# Tuning a nanobody against the retroelement protein bAvd

The starting design is a nanobody set against a mostly helical face of bAvd, a diversity-generating retroelement protein from Archaea. The binding effects described here, like the structures behind them, come from computation and have not been measured in a lab.

Target sequence: MQDLKLFQKSYDFYEEVYPTLKNFPQSERFVMVQKIQDSFLEFISHIISARKASNTLHHLRKADRELEKTKIFFRLSRDLGFISSGQHENISEDLVELGKMLGGWIENEK

Starting nanobody: DVQLQESGGGLVQAGGSLRLSCAASGSISSFQAVGWWRQAPGKEREFVARIRKSGKIKLADSVKGRFTISIDSAENTLALQMNRLKPEDTAVYYCFANDNADYWGQGTQVTVSS

Computed backbone of the complex, before any changes:
């Protein structure tokens, strides 16, 4: 059930943040926006694989790495002025919550 | 241009209550987030409470259980109900909203005497 809850919250996060990504400068569509989308969707992909594969912990650790990359790219986006500080605070809160859920799952699999 | 105007600040004894309101020039429910921050003299501005467009509410640990944040869509206002006030709650309280940019009110003084 924790794995299903993490997936649902990750799905909801992407839905909620998508309009913010659309408001990035058009020049960033294939640079920063693509990097953010790639890293977060890879995070989701590894969450799915952790549920379906025999090497669960391997996938969870890769998901953790992709989640960290996602946090860094959003922080850069704030620092470069693509999103406001308020937007970044909202996004960071959600990503920290996902990280706590992921960390709990990793602990269960050790 | 978004304008935010706070009201309801004042002087109150410790243990008392105050209700802050924030009126917005646009629809308050259309923002990605609306909330309250506060700044005591000589300190950094700190987060108090926030409501996201999704309905998700967050409160700072220091006010959890004492403060309640709400939106009245009919009145187009954001409210902060502050109960069991303490001297350390003394600060200027700012209404905050964001979408593609951050918007701040002018602030309202809350003073809690011991």
């Amino acid at each position: 059930m924790q794995d299903l809850k993490l997936f649902q919250k990750s799905y909801d996060f992407y839905e909620e943040v998508y309009p913010t990504l659309k408001n990035f400068p058009q020049s960033e569509r294939f640079v920063m926006v693509q990097k953010i989308q790639d890293s977060f969707l890879e995070f989701i992909s590894h969450i799915i694989s952790a549920r379906k594969a025999s090497n669960t912990l391997h996938h969870l650790r890769k998901a953790d790495r992709e989640l960290e990359k996602t946090k860094i790219f959003f922080r850069l986006s704030r620092d470069l002025g693509f999103i406001s500080s308020g937007q970044h605070e909202n996004i960071s809160e959600d990503l920290v919550e996902l990280g706590k859920m992921l960390g709990g799952w990793i602990e269960n699999e050790k | 241009d978004v304008q935010l105007q706070e009201s309801g600040g004042g002087l109150v004894q410790a243990g008392g209550s105050l209700r802050l309101s924030c009126a917005a020039s646009g629809s308050i429910s259309s923002f990605q987030a609306v909330g309250w921050w506060r700044q005591a003299p000589g300190k950094e501005r700190e987060f108090v409470a926030r409501i996201r467009k999704s309905g998700k509410i967050k409160l700072a640990d220091s006010v959890k259980g004492r403060f309640t944040i709400s939106i009245d869509s009919a009145e187009n206002t954001l409210a902060l109900q502050m109960n069991r006030l303490k001297p350390e709650d003394t600060a200027v309280y700012y209404c905050f909203a964001n979408d593609n940019a951050d918007y701040w009110g002018q602030g309202t003084q809350v003073t809690v005497s011991s």

Residues are numbered sequentially along each chain, without an antibody numbering scheme.

The nanobody's CDR2 loop faces an acidic patch. Its R52 forms salt bridges with the target's E16, E93 and D94, its K56 pairs with D94 and E97, and its K58 rests against E93. Nearby, the nanobody's R50 pairs with E93 and hydrogen-bonds to N90.

The other loops meet uncharged target residues. In CDR1, Q32 hydrogen-bonds to T20 and Q87. In CDR3, N98 lies against G86, while hydrogen bonds link the D99 backbone to Q87, N100 to N23, and D102 to S84 and the G86 backbone.

Every mutation is in the nanobody, and each variant is built on and compared with the reference, the best design so far.

## R to D at position 50, K to N at position 58

With R to D at position 50 and K to N at position 58, predicted affinity decreases sharply. No reliable pose emerges, so the new contacts are unknown. Both original CDR2 residues touch the target's E93, and putting an aspartate where an arginine paired with it plausibly turns attraction into repulsion. The two effects cannot be separated. The starting design remains the reference.

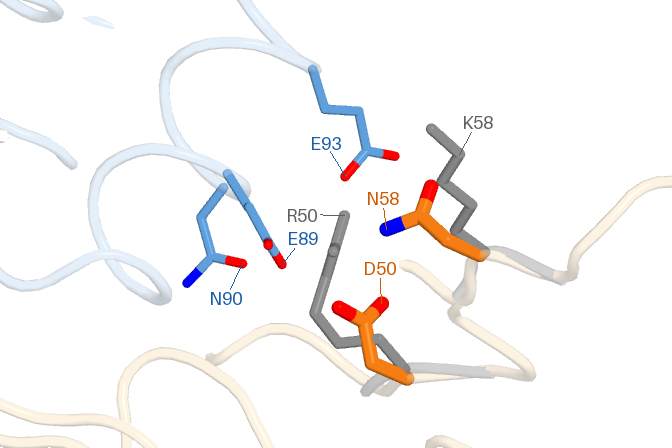
R to D at position 50 and K to N at position 58, overlaid on the reference pose near the target's E89, N90 and E93, with old side chains gray, new ones orange and target residues blue. Here and below, any dashes link polar atoms that lie close in one sampled model; only those that persist from model to model count as bonds in the text.

## K to S at position 58

Changing K to S at position 58 alone brings a large increase in predicted affinity. The lysine lay against the target's E93 without forming a salt bridge, whereas the serine hydrogen-bonds to it. A short hydroxyl side chain may suit this spot better than a long, flexible one whose charge has no direct partner. This variant becomes the reference.

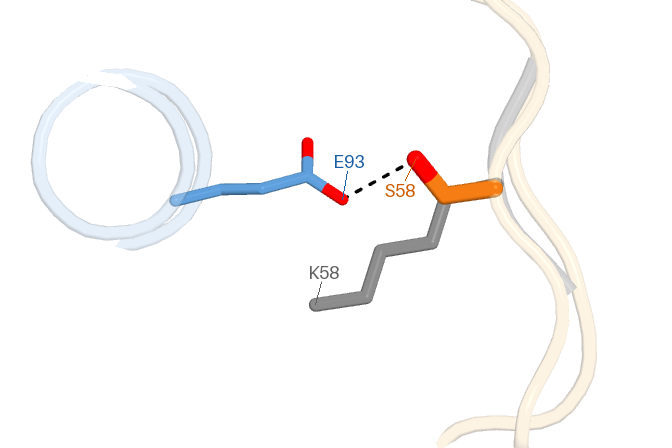
K to S at position 58, beside the target's E93.

## D to G at position 99

Predicted affinity decreases with D to G at position 99. This CDR3 residue bonds to the target's Q87 through its backbone, and glycine keeps that bond, so the contacts do not explain the loss. Glycine may make the loop more flexible and costlier to hold in place. The mutation is dropped.

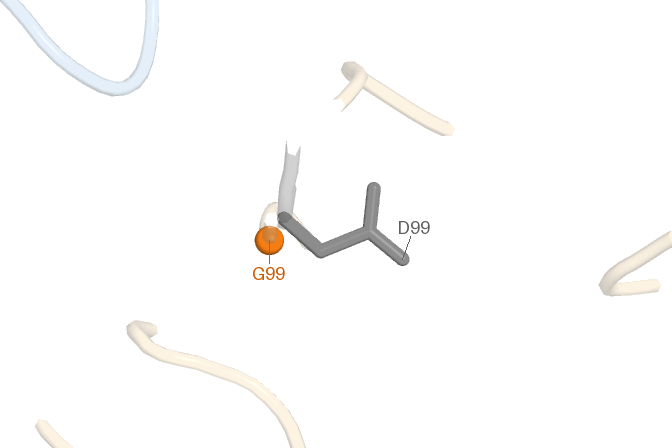
D to G at position 99, with no target residue near enough to be drawn.

## R to G at position 52, N to H at position 100, D to N at position 102

Combining R to G at position 52, N to H at position 100 and D to N at position 102 decreases predicted affinity steeply. The complex cannot be modelled with confidence. Glycine has nothing to replace the arginine's salt bridges, and the CDR3 changes alter residues that bonded to the target's N23, Q87, S84 and G86. Any of these could contribute, and none is kept.

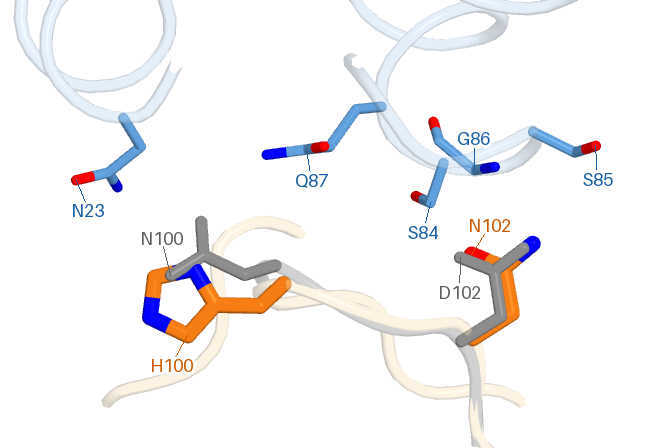
N to H at position 100 and D to N at position 102, overlaid on the reference pose near the target's N23, S84, G86 and Q87.

## A to S at position 33, N to V at position 98

The variant with A to S at position 33 and N to V at position 98 shows an increase in predicted affinity. In CDR1, alanine only grazed the target's N90, and serine now hydrogen-bonds to it. In CDR3, valine gives up the bond that N98 makes to N90 in the reference, but lies against Q87 as well as G86. The pair seems to divide the work, with a hydroxyl for bonding and a branched nonpolar group for packing. Both enter the reference, with neither credited alone.

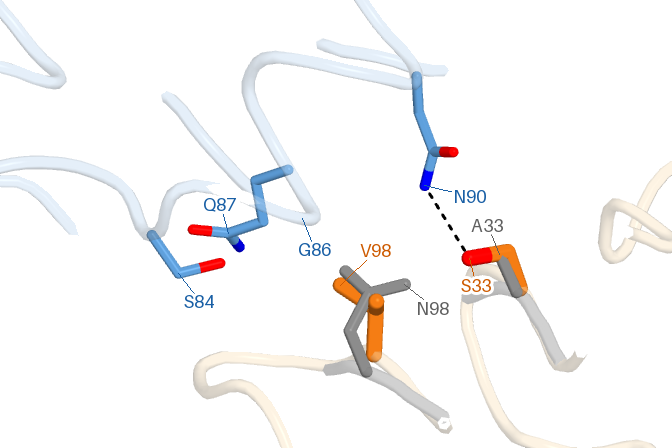
A to S at position 33 and N to V at position 98, with the target's S84, G86, Q87 and N90.

## R to K at position 50, D to L at position 99, D to Q at position 102

Predicted affinity decreases greatly with R to K at position 50, D to L at position 99 and D to Q at position 102. There is no trustworthy pose to inspect. Lysine keeps the charge but may not bridge the target's N90 and E93 as arginine does. Leucine adds a greasy side chain to CDR3, and glutamine is longer than the aspartate that bonded to S84 and G86. The cause is unresolved, and the reference stands.

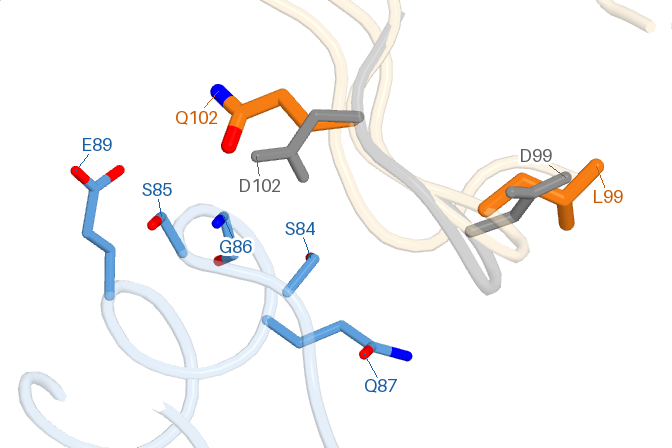
D to L at position 99 and D to Q at position 102, overlaid on the reference pose near the target's S84, G86, Q87 and E89.

## K to H at position 56, D to N at position 102

Pairing K to H at position 56 with D to N at position 102 causes a large decrease in predicted affinity. The binding mode becomes uncertain. Histidine is shorter than lysine and mostly neutral, an unlikely substitute in the salt bridges to the target's D94 and E97. Asparagine keeps aspartate's shape but should accept hydrogen bonds from S84 and the G86 backbone less strongly. Both are set aside.

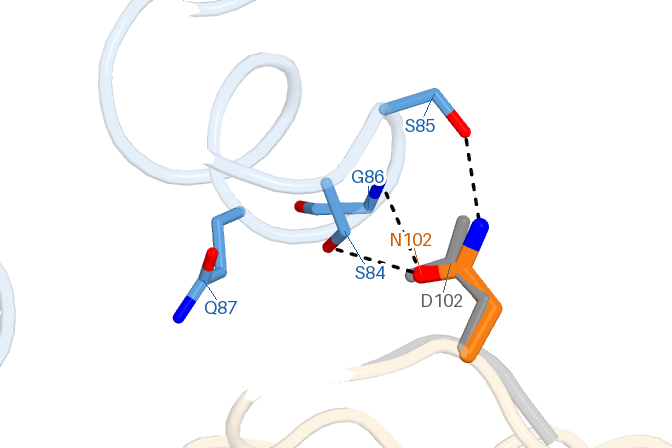
D to N at position 102, near the target's S84, S85, G86 and Q87.

## R to K at position 52, V to T at position 98, D to Q at position 99

Together, R to K at position 52, V to T at position 98 and D to Q at position 99 decrease predicted affinity substantially. Lysine keeps the contacts with the target's N90, E93 and D94 but loses E16, perhaps because its amine cannot span what arginine's broad guanidinium group can. Threonine trades packing against Q87 for a hydrogen bond to S84, and glutamine preserves the backbone bond to Q87. The lost salt bridge is a plausible cause, though it is not isolated. The reference is unchanged.

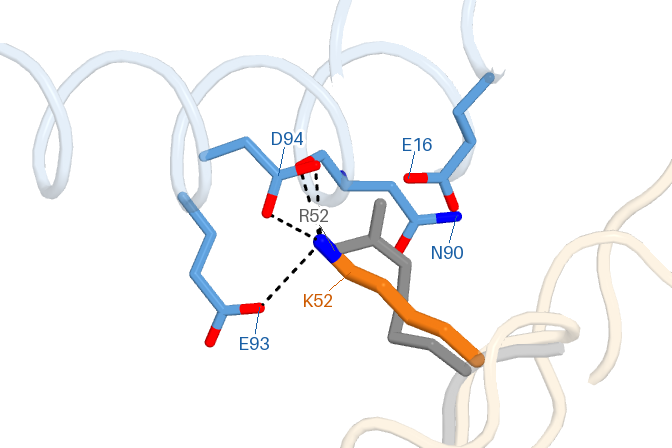
R to K at position 52, among the target's E16, N90, E93 and D94.

## Q to E at position 32, D to H at position 99, N to R at position 100

With Q to E at position 32, D to H at position 99 and N to R at position 100, predicted affinity increases. The reference's Q32 bonds to the target's T20, while the glutamate bonds to Q87. Position 99 loses its backbone bond to Q87 and has no lasting target contact, and arginine retains the bond to N23. Q87 thus changes partners, possibly for the better, since a carboxylate is a strong acceptor for its amide. All three mutations are carried forward, their separate shares unclear from this variant.

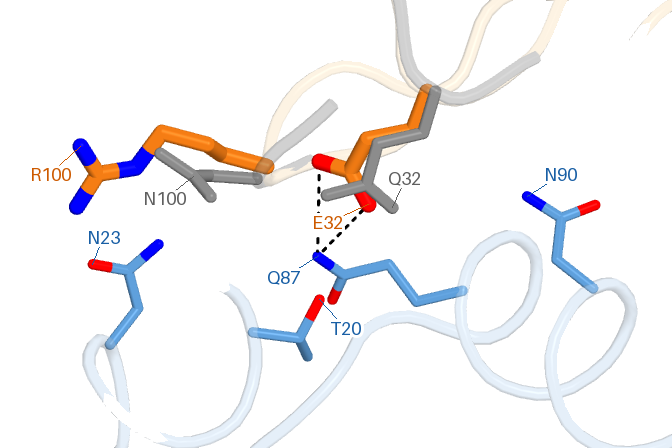
Q to E at position 32 and N to R at position 100, with the target's T20, N23, Q87 and N90.

## S to L at position 33, R to S at position 100

A steep decrease in predicted affinity follows S to L at position 33 and R to S at position 100. The variant has no dependable pose. Leucine cannot replace the serine's hydrogen bond to the target's N90 and may crowd it, while serine at position 100 may be too short to reach N23. Neither is retained.

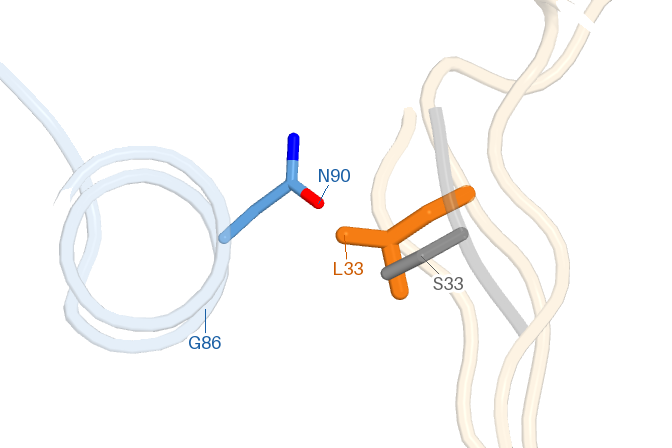
S to L at position 33, near the target's G86 and N90.

## S to D at position 58, D to T at position 102

Mutating S to D at position 58 and D to T at position 102 decreases predicted affinity by a wide margin. The model offers no convincing placement. Aspartate would bring a negative charge up to the target's E93, where serine made a hydrogen bond, and threonine removes the carboxylate that met S84 and G86. Either could be costly, and the reference stays.

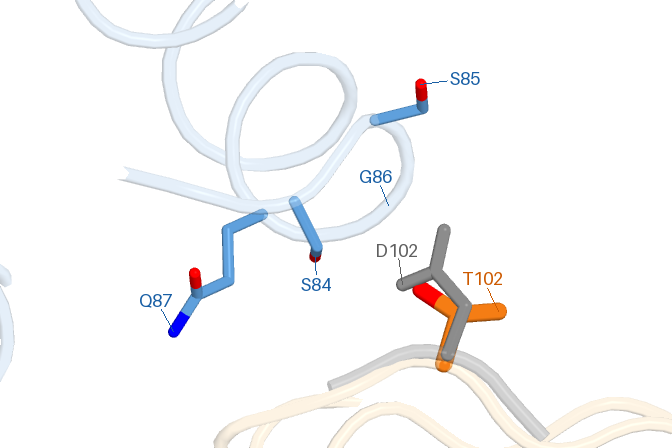
D to T at position 102, overlaid on the reference pose near the target's S84, S85, G86 and Q87.

## S to V at position 54, K to S at position 56, R to E at position 100

Predicted affinity decreases for S to V at position 54, K to S at position 56 and R to E at position 100. Valine merely brushes the target's E16, from a CDR2 position that had no stable contact. Serine at position 56 loses the lysine's packing against E93 and its salt bridges to D94 and E97. Glutamate gives up the bond to N23 and only skims N23 and Q87. The small gain probably cannot offset these losses, and the variant is discarded.

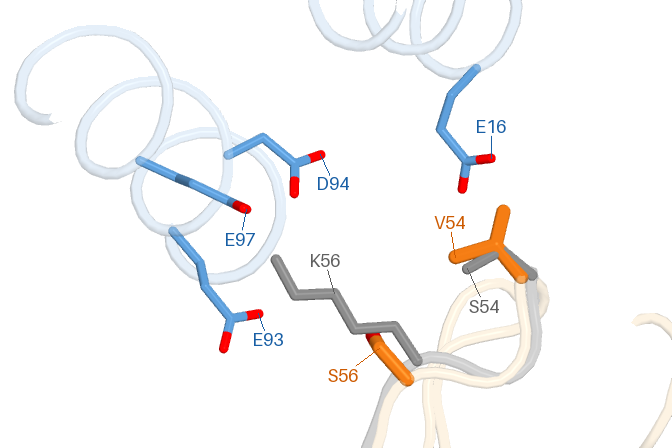
S to V at position 54 and K to S at position 56, with the target's E16, E93, D94 and E97.

## R to S at position 52

On its own, R to S at position 52 decreases predicted affinity sharply. The arginine paired with the target's E16, E93 and D94, lay against N90 and bonded to its backbone. Serine keeps only a faint touch on E16. This single mutation is direct evidence that the modelled interface depends on R52, most likely for both reach and charge. The arginine stays.

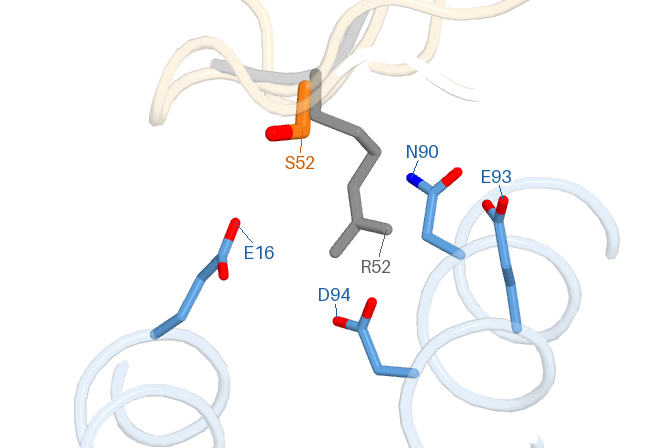
R to S at position 52, facing the target's E16, N90, E93 and D94.

## S to N at position 33, R to S at position 52, R to Y at position 100

The combination of S to N at position 33, R to S at position 52 and R to Y at position 100 gives a large decrease in predicted affinity. No pose is well supported. Losing R52 is already costly alone, so this says little about asparagine beside the target's N90 or tyrosine beside N23. None is adopted.

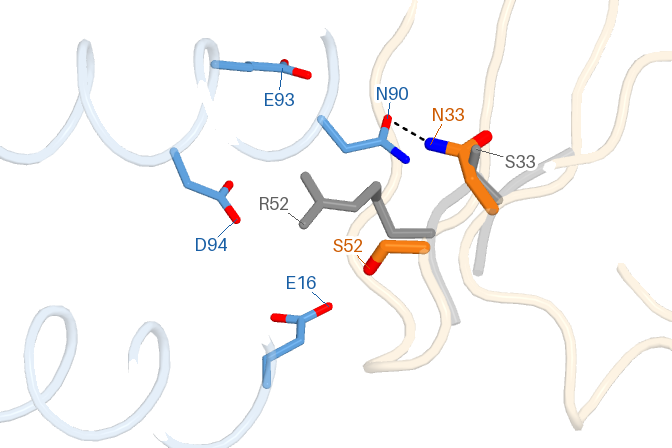
S to N at position 33 and R to S at position 52, near the target's E16, N90, E93 and D94.

## K to G at position 56, S to N at position 58

With K to G at position 56 and S to N at position 58, predicted affinity decreases. Asparagine keeps a hydrogen bond to the target's E93 and adds packing against it, and the nanobody's R50 gains a salt bridge to E89. Glycine, however, loses all of the lysine's contacts, including those to D94 and E97, which seems the likelier cause. The reference holds.

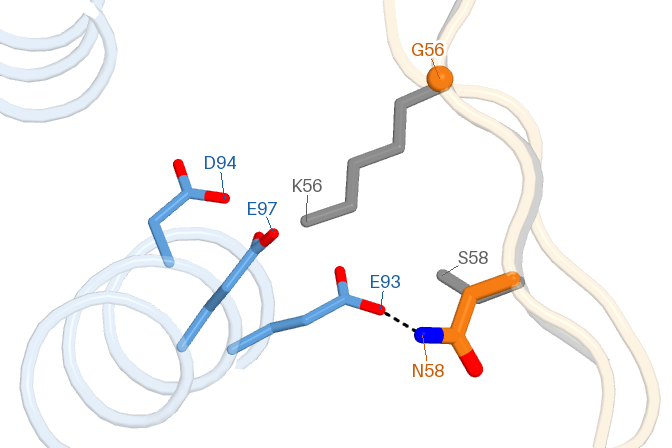
K to G at position 56 and S to N at position 58, with the target's E93, D94 and E97.

## S to Q at position 33, A to H at position 101

Predicted affinity decreases heavily with S to Q at position 33 and A to H at position 101. Glutamine still bonds to the target's N90, and histidine, like alanine, hardly touches S84. Elsewhere in the nanobody, R50 gains a salt bridge to E89 while F96 loses its packing against G86. The bulkier residues may shift the fit, although the contacts only partly explain so large a loss. Both are dropped.

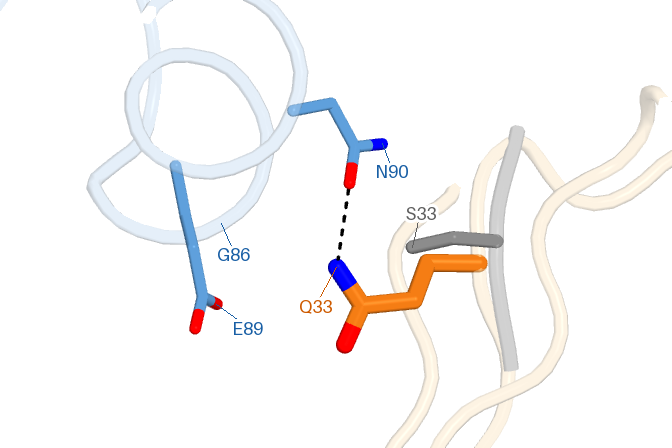
S to Q at position 33, near the target's G86, E89 and N90.

## R to N at position 52, F to W at position 96

Changing R to N at position 52 and F to W at position 96 decreases predicted affinity greatly. The pose is too uncertain to read. Short, neutral asparagine cannot make the arginine's salt bridges, which may be explanation enough. Whether tryptophan fits where phenylalanine lay against the target's G86 remains open. The reference is kept.

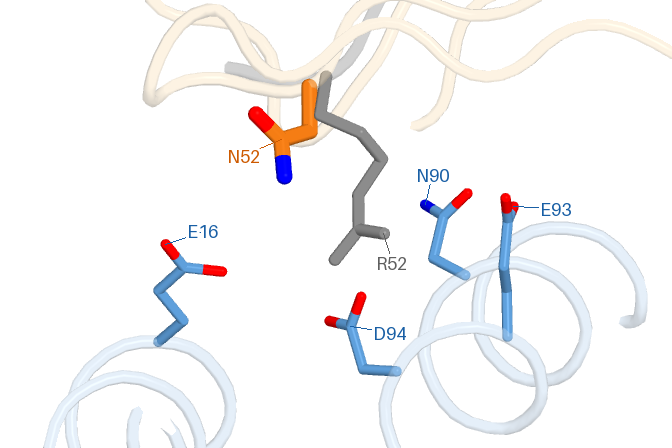
R to N at position 52, among the target's E16, N90, E93 and D94.

## E to N at position 32, R to L at position 52, V to Y at position 98

For E to N at position 32, R to L at position 52 and V to Y at position 98, the decrease in predicted affinity is large. No credible complex is found. Leucine would put a nonpolar group among the target's acids, asparagine may fall short of Q87, and tyrosine may be too big for valine's place against G86 and Q87. Their effects are entangled, and none goes forward.

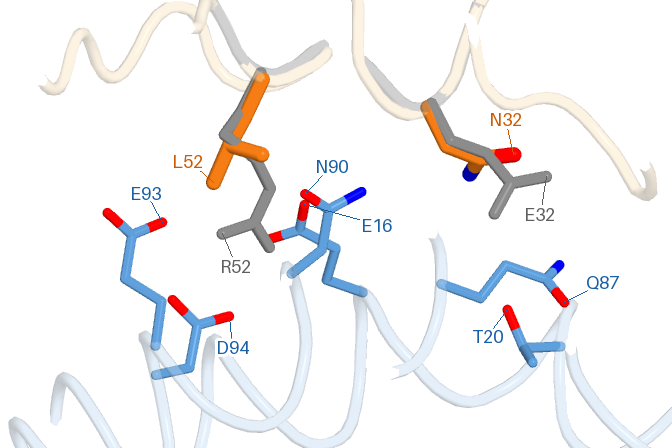
E to N at position 32 and R to L at position 52, overlaid on the reference pose near the target's E16, Q87, E93 and D94.

## E to Q at position 32

Restoring the starting residue, E to Q at position 32, decreases predicted affinity sharply. The side chain leaves the target's Q87 and bonds to T20 again, while the nanobody's H99 picks up a backbone bond to Q87. Since the two side chains are nearly the same size, the charged acceptor probably makes the difference. This isolates E32 as important in the current design, without showing whether H99 or R100 helps. The glutamate stays.

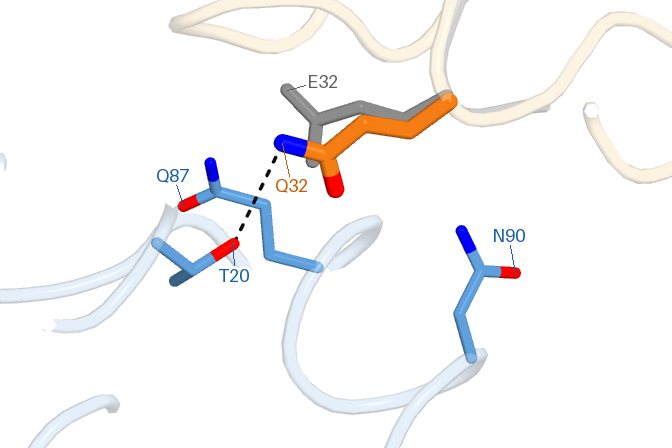
E to Q at position 32, with the target's T20, Q87 and N90.

## The final design and what bAvd favors

The best design is the reference formed by the combined changes at positions 32, 99 and 100. It carries E32, S33, S58, V98, H99 and R100 as its differences from the start, with a confidently modelled interface and a large increase in predicted affinity.

Final nanobody: DVQLQESGGGLVQAGGSLRLSCAASGSISSFESVGWWRQAPGKEREFVARIRKSGKISLADSVKGRFTISIDSAENTLALQMNRLKPEDTAVYYCFAVHRADYWGQGTQVTVSS

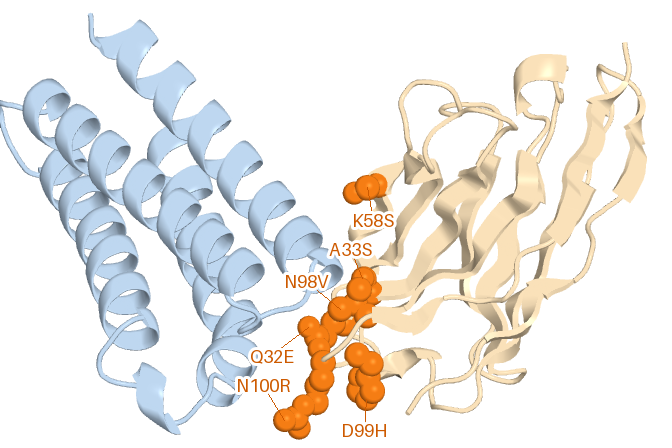
The whole final complex, with the target pale blue, the nanobody pale orange and the side chains that differ from the start as orange spheres.

The predictions favor long, positive side chains against the target's acidic patch. The clearest case is the nanobody's R52, which reaches E16, E93 and D94. Every variant replacing it fares far worse, even the one with lysine. R50 and K56 also look worth keeping, though they were only changed alongside other residues. Positive charge is not needed everywhere, since serine beats lysine at position 58 beside E93.

Around the target's S84 to N90, the predictions favor well-placed hydrogen bonds and close packing. The nanobody's E32 serves Q87, and its S33 serves N90. F96 and V98 lie against G86, while the framework's W37 rests on E89. At position 100, asparagine and arginine both reach the target's N23. D102 bonds to S84 and G86, and every variant replacing it lacks a reliable pose, although each has other mutations too.

The changes to avoid, on these predictions, are removing CDR2's salt bridges, neutralizing E32 and putting glycine at position 99. With less certainty, they also argue against acids facing the target's E93 and anything larger than serine at position 33.